The target is a protease inhibitor I42 family protein from Anaerolineae.

Target sequence: MKRTGLLFCLLLALAAVGCQSKAGQTILTEENNGQTITVAAGSEIVIKLEGNITTGYSWSVQDLDAQYLQQQGEEEYKSESDLIGAGGVSTFTFKAMQSGQTTLKMIYSRPFEKNTPPEKVFEISVDIQ

Starting antibody Fv, with heavy and light chains each numbered sequentially: VH: QVQLQESGPGLVAPSQSLSITCTVSGFSLTSNFVNWVRQPPGKGLEWLGMILGENLKAYNSALKSRLSISKDNSKSQVFLKMNSLHTDDTARYYCARDEYLGLRYWGQGTTVTVSS VL: DIVLTQSPASLSASVGETVTITCRASGNIENVLAWYQQKQGKSPQLLVYYASYLADGVPSRFSGSGSGTQYSLKINSLQPDDFGSYYCQHLLNGAGTFGGGTKLEIK

Predicted structure:
Amino acid sequence: MKRTGLLFCLLLALAAVGCQSKAGQTILTEENNGQTITVAAGSEIVIKLEGNITTGYSWSVQDLDAQYLQQQGEEEYKSESDLIGAGGVSTFTFKAMQSGQTTLKMIYSRPFEKNTPPEKVFEISVDIQ
Amino acid sequence: QVQLQESGPGLVAPSQSLSITCTVSGFSLTSNFVNWVRQPPGKGLEWLGMILGENLKAYNSALKSRLSISKDNSKSQVFLKMNSLHTDDTARYYCARDEYLGLRYWGQGTTVTVSS
Amino acid sequence: DIVLTQSPASLSASVGETVTITCRASGNIENVLAWYQQKQGKSPQLLVYYASYLADGVPSRFSGSGSGTQYSLKINSLQPDDFGSYYCQHLLNGAGTFGGGTKLEIK
């Protein structure tokens, strides 16, 4: 029962996440908000979030614990079409540095609007193995 | 240290094309807007257009048919091209980076004279 | 297309006076308005963004205000270094425009 239960829990965890978890790349979207994500140490987490930076709103990373996750390069923004105002996708890439657990929180806000709650929040738990 | 610097041809004949390069440092072109603005001698500022991220461009509607903005991320350069030049296109041309819906950082500008 | 109408086109004032420059938009711009100072021979410098936020390093004698279609830049206790040209600007959703400018001359 212990060995069968352990293997069953591992398989369910991978199926429940719905994302590829291996020593390459795990791609996340807003559909993964609030989830626990399991990744291997040394792998990358790529987060794609919808927004429209022509409005003054942008995604930003909050309180990243660099012992566990390090952002790779800068944010990349790609419009979903050539139409002005169509919005786009911001892409952030993180490297999982060492085994452990951490959180990753991002907010969508206008940085100059003080005392205003963020328009959107993206927050996940990351279990690095 | 955000910096922008324009480089252009100086003197161009009418009916020809203008090409100006904006070289940037201290920020990435993949997630920041670069705007083009011009100012004819003794006159006001005129917004020409912008490039945003990887694939979005916008132009002043009155000049759109003659303008093209492009970039090379690996060289940290933004390009302005204007076709079918008139003497009225004589101006100082600026590139500027948008921040918080305003043009926070400006290049020094480059003067282009359109004359026979 | 938003049109910005700036007034006055020129203004003369003495050191120590308070002046106000206005910018009227052809439609509601929801505080998305910036103000710039340009001294002769120099690049424009951002003074105010989002109608009322002062850019870093700008003296507190400058202030922006307004809403909807009506906006103002106020300069208290005018200094000799404040003369030059002033522009309002709207830039949102890939569309930009400048006001016609105000030339401020110190008497």

Every structure and binding effect here is a computed prediction, and none comes from measurement.

Does heavy p.Ser31Thr make a better binder than the starting design? Ser31, in CDR-H1, only grazes target Ile53 and Glu75. No, predicted binding is about equal. Threonine packs against Glu75, while light Tyr53 loses a hydrogen bond to the target's Phe112 backbone. The extra methyl seems tolerated, but the starting design remains the parent.

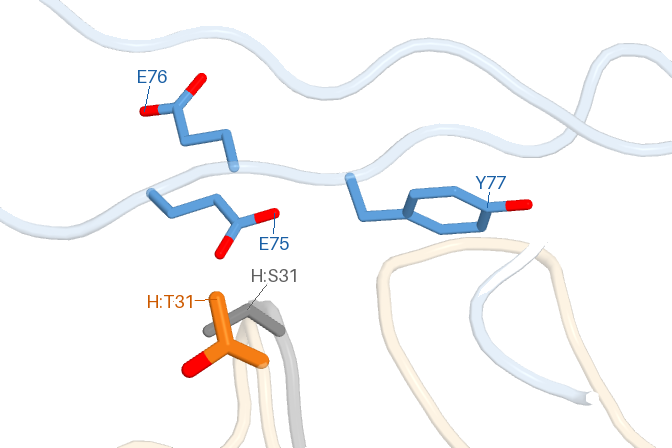
Heavy p.Ser31Thr beside target Glu75, Glu76 and Tyr77, with the old side chain gray, the new one orange and the target blue. Dashes in these pictures mark polar contacts in a single prediction; some don't hold up in repeat predictions, and the text doesn't count them.

Is light p.Leu92Arg worth making? Leu92, in CDR-L3, rests against target Thr55. Probably not, as binding is predicted to fall. The variant has no reliable modelled pose, so we can only guess that a long, charged side chain suits this spot poorly. Leucine stays.

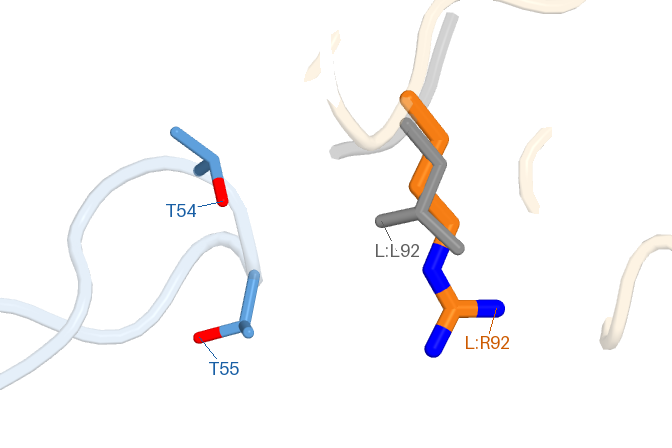
Light p.Leu92Arg near target Thr54 and Thr55.

How does heavy p.Gly53Asn/p.Leu101Phe affect the favourability of binding? Gly53, in CDR-H2, has no lasting target contact, and Leu101, in CDR-H3, lies against target Thr55 and Gly56. Predicted favourability goes down, and the complex cannot be placed with confidence. Both mutations add bulk, so either could cause crowding. Neither is kept.

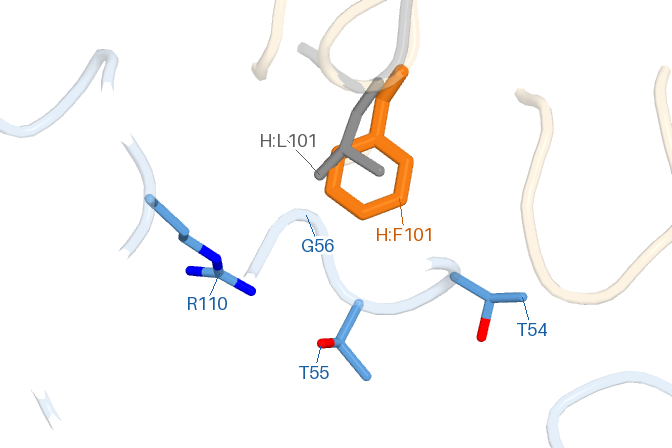
Heavy p.Leu101Phe with target Thr54, Thr55, Gly56 and Arg110.

Which way, if any, does binding move with heavy p.Ser28Gly/p.Leu56Tyr? Ser28, in CDR-H1, brushes target Glu74, and Leu56, in CDR-H2, packs against target Ile84. Sharply upward, the prediction says, and this becomes the parent. The Gly28 backbone hydrogen-bonds to Glu74, and Tyr56 lies against target Ser79. Light Asn93 gains contact with target Gly85, while heavy Ala58 eases off Ile84. Glycine may let its loop settle closer, and tyrosine may suit a partly polar surface, but the two share the credit.

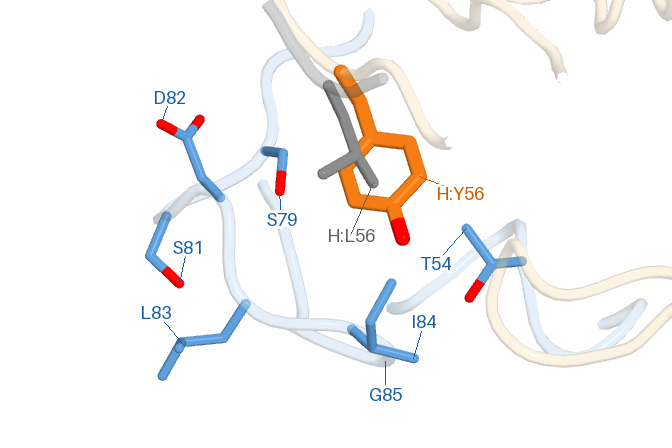
Heavy p.Leu56Tyr among target Thr54, Ser79, Ile84 and Gly85.

Will the target be held less tightly after light p.Tyr50Phe/p.Tyr53Val? Both CDR-L2 tyrosines touch target Phe112, and Tyr50 also packs against and hydrogen-bonds to target Arg110. No, about equally tightly is the prediction. Phe50 gives up Arg110 but contacts Phe112 and Glu113, while Val53 makes no consistent contact. One ring here may be enough. The parent is unchanged.

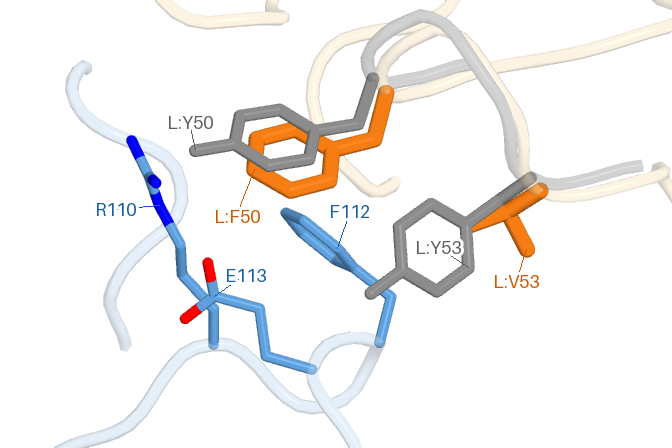
Light p.Tyr50Phe/p.Tyr53Val facing target Arg110, Phe112 and Glu113.

Is it true that heavy p.Tyr56Trp would impair recognition? Tyr56 currently sits against target Ser79. True, predicted recognition suffers, so tyrosine stays. Tryptophan reaches target Thr54 as well as Ser79, but the backbone hydrogen bond between heavy Glu54 and target Tyr77 disappears. The larger ring may nudge CDR-H2 away from the target strand that runs from Glu76 to Ser79.

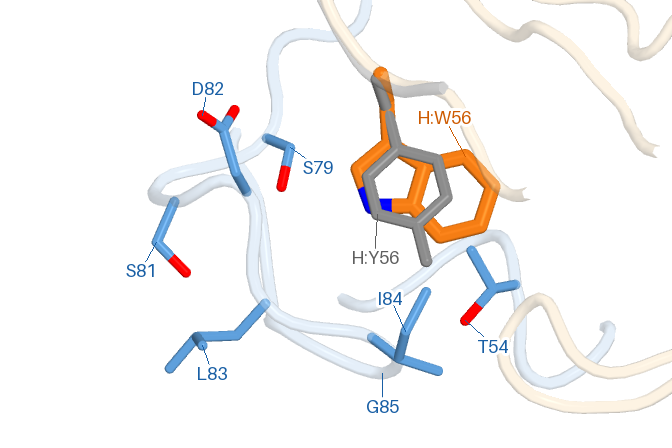
Heavy p.Tyr56Trp among target Thr54, Ser79, Ile84 and Gly85.

Would you agree that heavy p.Leu101Ile improves on the parent? Leu101 covers target Thr55 and Gly56. The prediction disagrees: binding is worse, and leucine is retained. Isoleucine keeps Gly56 but loses Thr55, even as light Asn93 gains a hydrogen bond to target Thr54. The two side chains are the same size, so branching closer to the backbone probably spoils the fit.

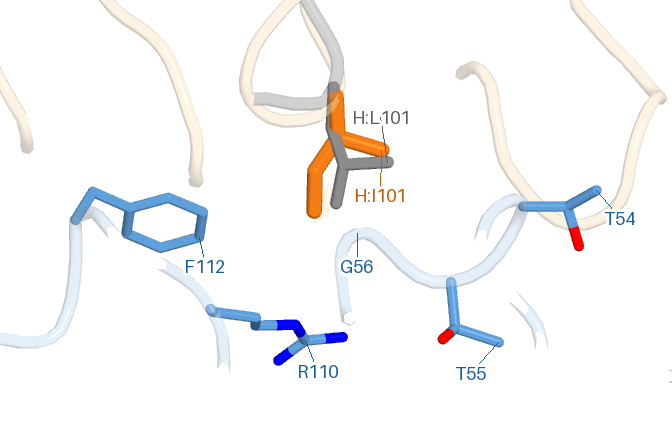
Heavy p.Leu101Ile near target Thr55, Gly56 and Phe112.

Is heavy p.Ser31Tyr/p.Tyr56Leu worth a try? In this parent, Ser31 touches target Glu75 and hydrogen-bonds to its backbone, and Tyr56 contacts target Ser79. Probably not, since a large drop in binding is predicted. No dependable pose emerges. A ring may be too big where serine and threonine fit, and restoring Leu56 may undo part of the earlier gain. Their effects cannot be separated, and both are dropped.

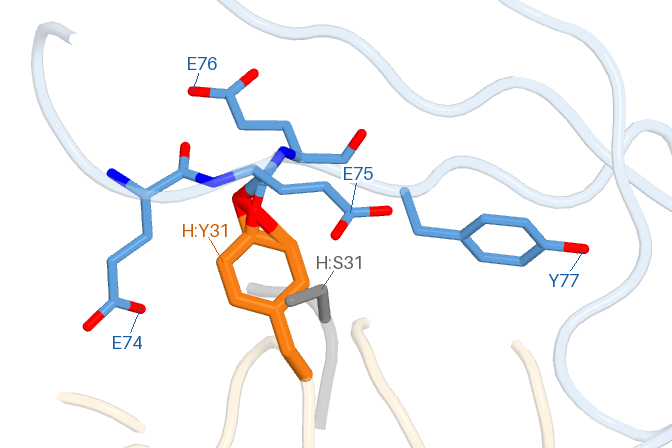
Heavy p.Ser31Tyr beside target Glu74 through Tyr77.

What does heavy p.Gly28Ile do to the favourability of binding? Gly28 uses its backbone to hydrogen-bond to target Glu74. Computed favourability falls steeply, so glycine stays. Isoleucine merely packs against Glu74, heavy Thr30 loses its hydrogen bond to the target's Glu75 backbone, and the heavy Glu54 bond to target Tyr77 goes too. A bulky, branched residue likely displaces the loop and the polar contacts beyond it.

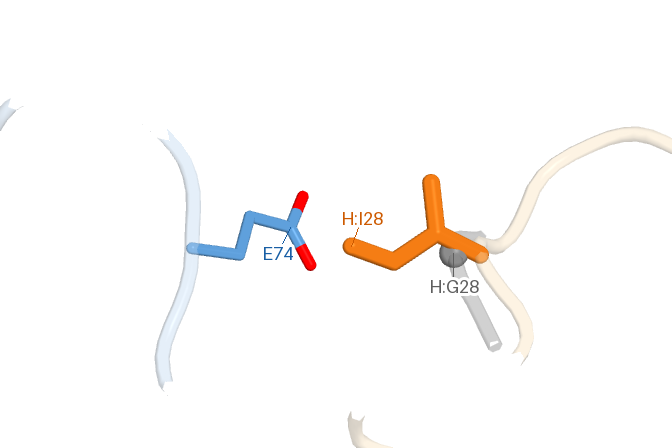
Heavy p.Gly28Ile next to target Glu74.

In which direction, if any, does heavy p.Glu54Ser/light p.Gly94Leu shift binding? Glu54 pairs backbone to backbone with target Tyr77 but sits near the like charge of target Glu76. Light Gly94 skims target Thr54 and Ile84. Predicted binding heads far downward, and the parent stands. The antibody adopts a different pose, with Ser54 hydrogen-bonding to target Glu119 and Leu94 against target Thr116. Leucine may not fit the original pose, or Glu54 may help more than its charge suggests.

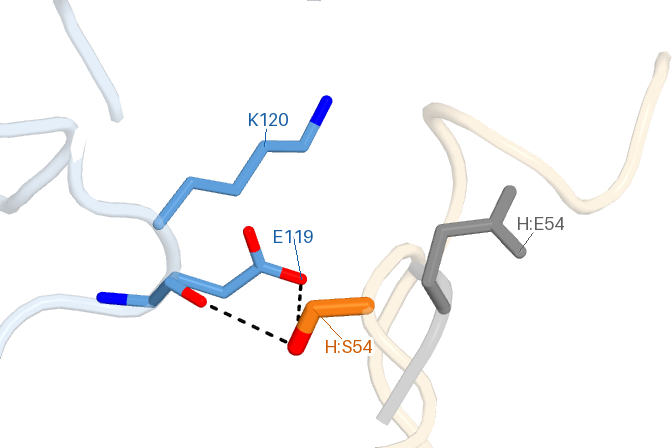
Heavy p.Glu54Ser near target Glu119 and Lys120, with the old binder laid onto the new pose.

Does heavy p.Gly53Gln loosen the grip on the target? Gly53 makes only faint contact with target Tyr77. Yes, the predicted grip is much looser, and glycine is kept. Glutamine hydrogen-bonds to the target backbone at Tyr77 and Ser79 and packs against Lys78 and Ser79. However, heavy Glu54 and Asn55 lose their own bonds to that strand, and light Leu92 leaves target Thr55. A few gains elsewhere do not compensate. A side chain here seems to displace its neighbours, which would also fit the earlier Asn53 variant.

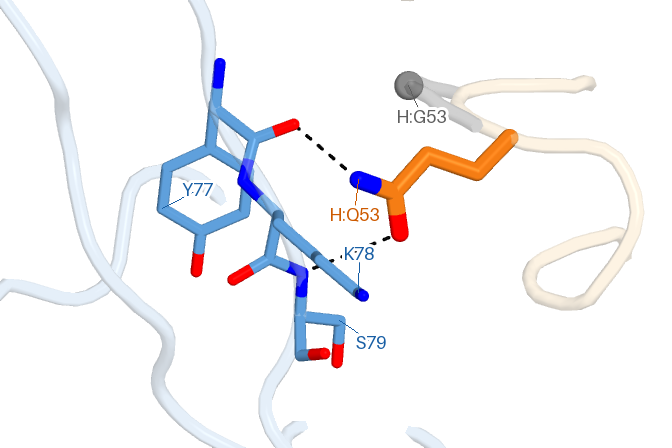
Heavy p.Gly53Gln against target Tyr77, Lys78 and Ser79, with the old binder laid onto the new pose.

Is it fair to say that light p.Tyr53Phe/p.Asn93Gly would harm recognition? Tyr53 leans on target Phe112, while Asn93 forms backbone hydrogen bonds with target Thr54 and Gly85 and packs against the latter. No, predicted recognition holds about steady. Phe53 still meets Phe112, and Gly93 keeps both backbone bonds, suggesting that the hydroxyl and the asparagine side chain add little. The parent carries on.

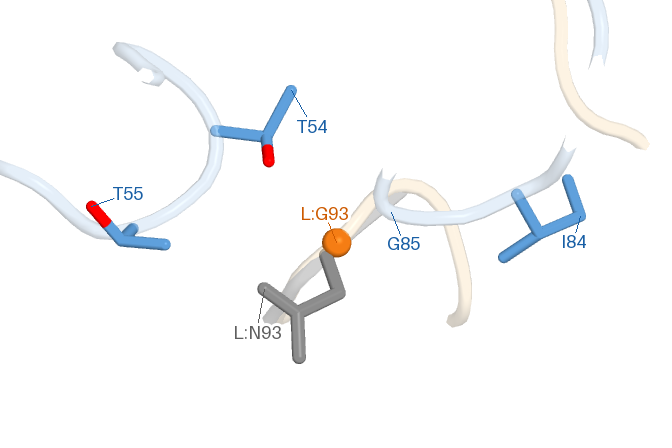
Light p.Asn93Gly near target Thr54, Thr55, Ile84 and Gly85.

Does heavy p.Phe33Met/p.Ala58Pro beat the parent? Phe33, in CDR-H1, presses on target Ile53 and Thr54 in a short helix, and Ala58, in CDR-H2, hardly reaches target Ile84. Yes, it is predicted to bind far better and becomes the parent. Met33 keeps both helix contacts and Pro58 packs against Ile84, although light Leu92 lets go of target Thr55. Flexible methionine may mould to the helix, while proline may stiffen its loop and add hydrophobic contact. Neither is tested alone.

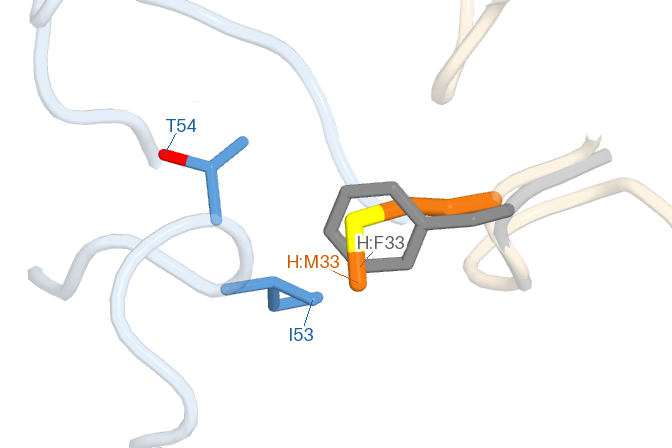
Heavy p.Phe33Met against target Ile53 and Thr54.

Is heavy p.Asp98Glu worth making? Asp98, at the base of CDR-H3, has no persistent contact with the target. Probably yes: a gain in binding is predicted, and the mutation is kept. Glu98 makes no steady contact either, so local contacts do not explain the gain. Elsewhere, heavy Asn55, heavy Leu101 and light Asn93 gain packing against target Ser79, Phe112 and Ile84 respectively, while Asn93 loses its backbone bond to target Thr54. The longer side chain may subtly reposition the loops.

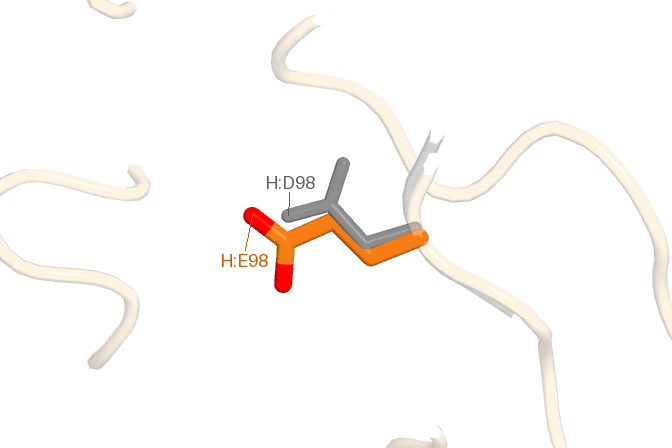
Heavy p.Asp98Glu, with no target residue close enough to be drawn.

The best design overall carries heavy p.Ser28Gly/p.Phe33Met/p.Leu56Tyr/p.Ala58Pro/p.Asp98Glu and the original light chain. Its modelled interface is confident, and it is predicted to bind far better than the start.

Final sequence: VH: QVQLQESGPGLVAPSQSLSITCTVSGFGLTSNMVNWVRQPPGKGLEWLGMILGENYKPYNSALKSRLSISKDNSKSQVFLKMNSLHTDDTARYYCAREEYLGLRYWGQGTTVTVSS VL: DIVLTQSPASLSASVGETVTITCRASGNIENVLAWYQQKQGKSPQLLVYYASYLADGVPSRFSGSGSGTQYSLKINSLQPDDFGSYYCQHLLNGAGTFGGGTKLEIK

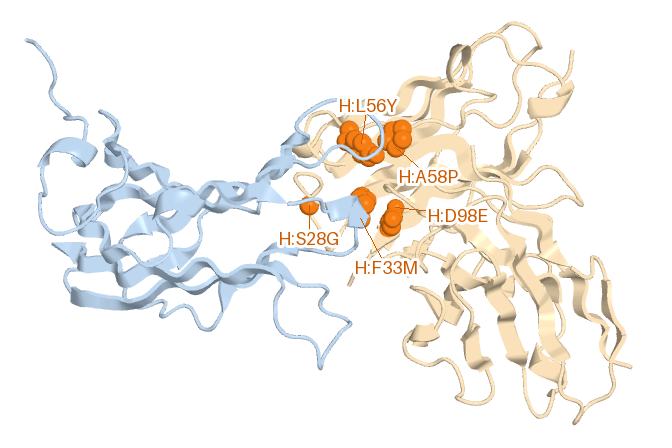
The final complex, with the target pale blue, the binder pale orange and side chains that differ from the start as orange spheres.

So what does this target want? Along its Glu74 to Ser79 stretch, the predictions favor hydrogen bonds to the backbone, supplied by heavy Thr30, Ser31, Glu54 and Asn55. Glu54 also forms a salt bridge with target Lys78 in the final model. Glycines at heavy 28 and 53, and a small residue at heavy 31, appear to leave room for that pairing.

Around the target's Ile53 to Gly56 segment and Ile84, the predictions favor well-fitted hydrophobic side chains: heavy Met33, Leu52, Pro58 and Leu101. Tyrosine suits heavy 56, where it finally touches target Thr54, Ser79 and Ile84 and hydrogen-bonds to the Gly85 backbone. Target Phe112 is met by the rings of heavy Tyr100 and light Tyr49, Tyr50 and Tyr53, though the last two tolerate change. Behind the interface, glutamate is preferred to aspartate at heavy 98.

The predictions argue against bulk at heavy 28 and 53, tryptophan at heavy 56, isoleucine at heavy 101 and arginine at light 92. Above all, they disfavor new contacts that cost the backbone pairing with target Tyr77.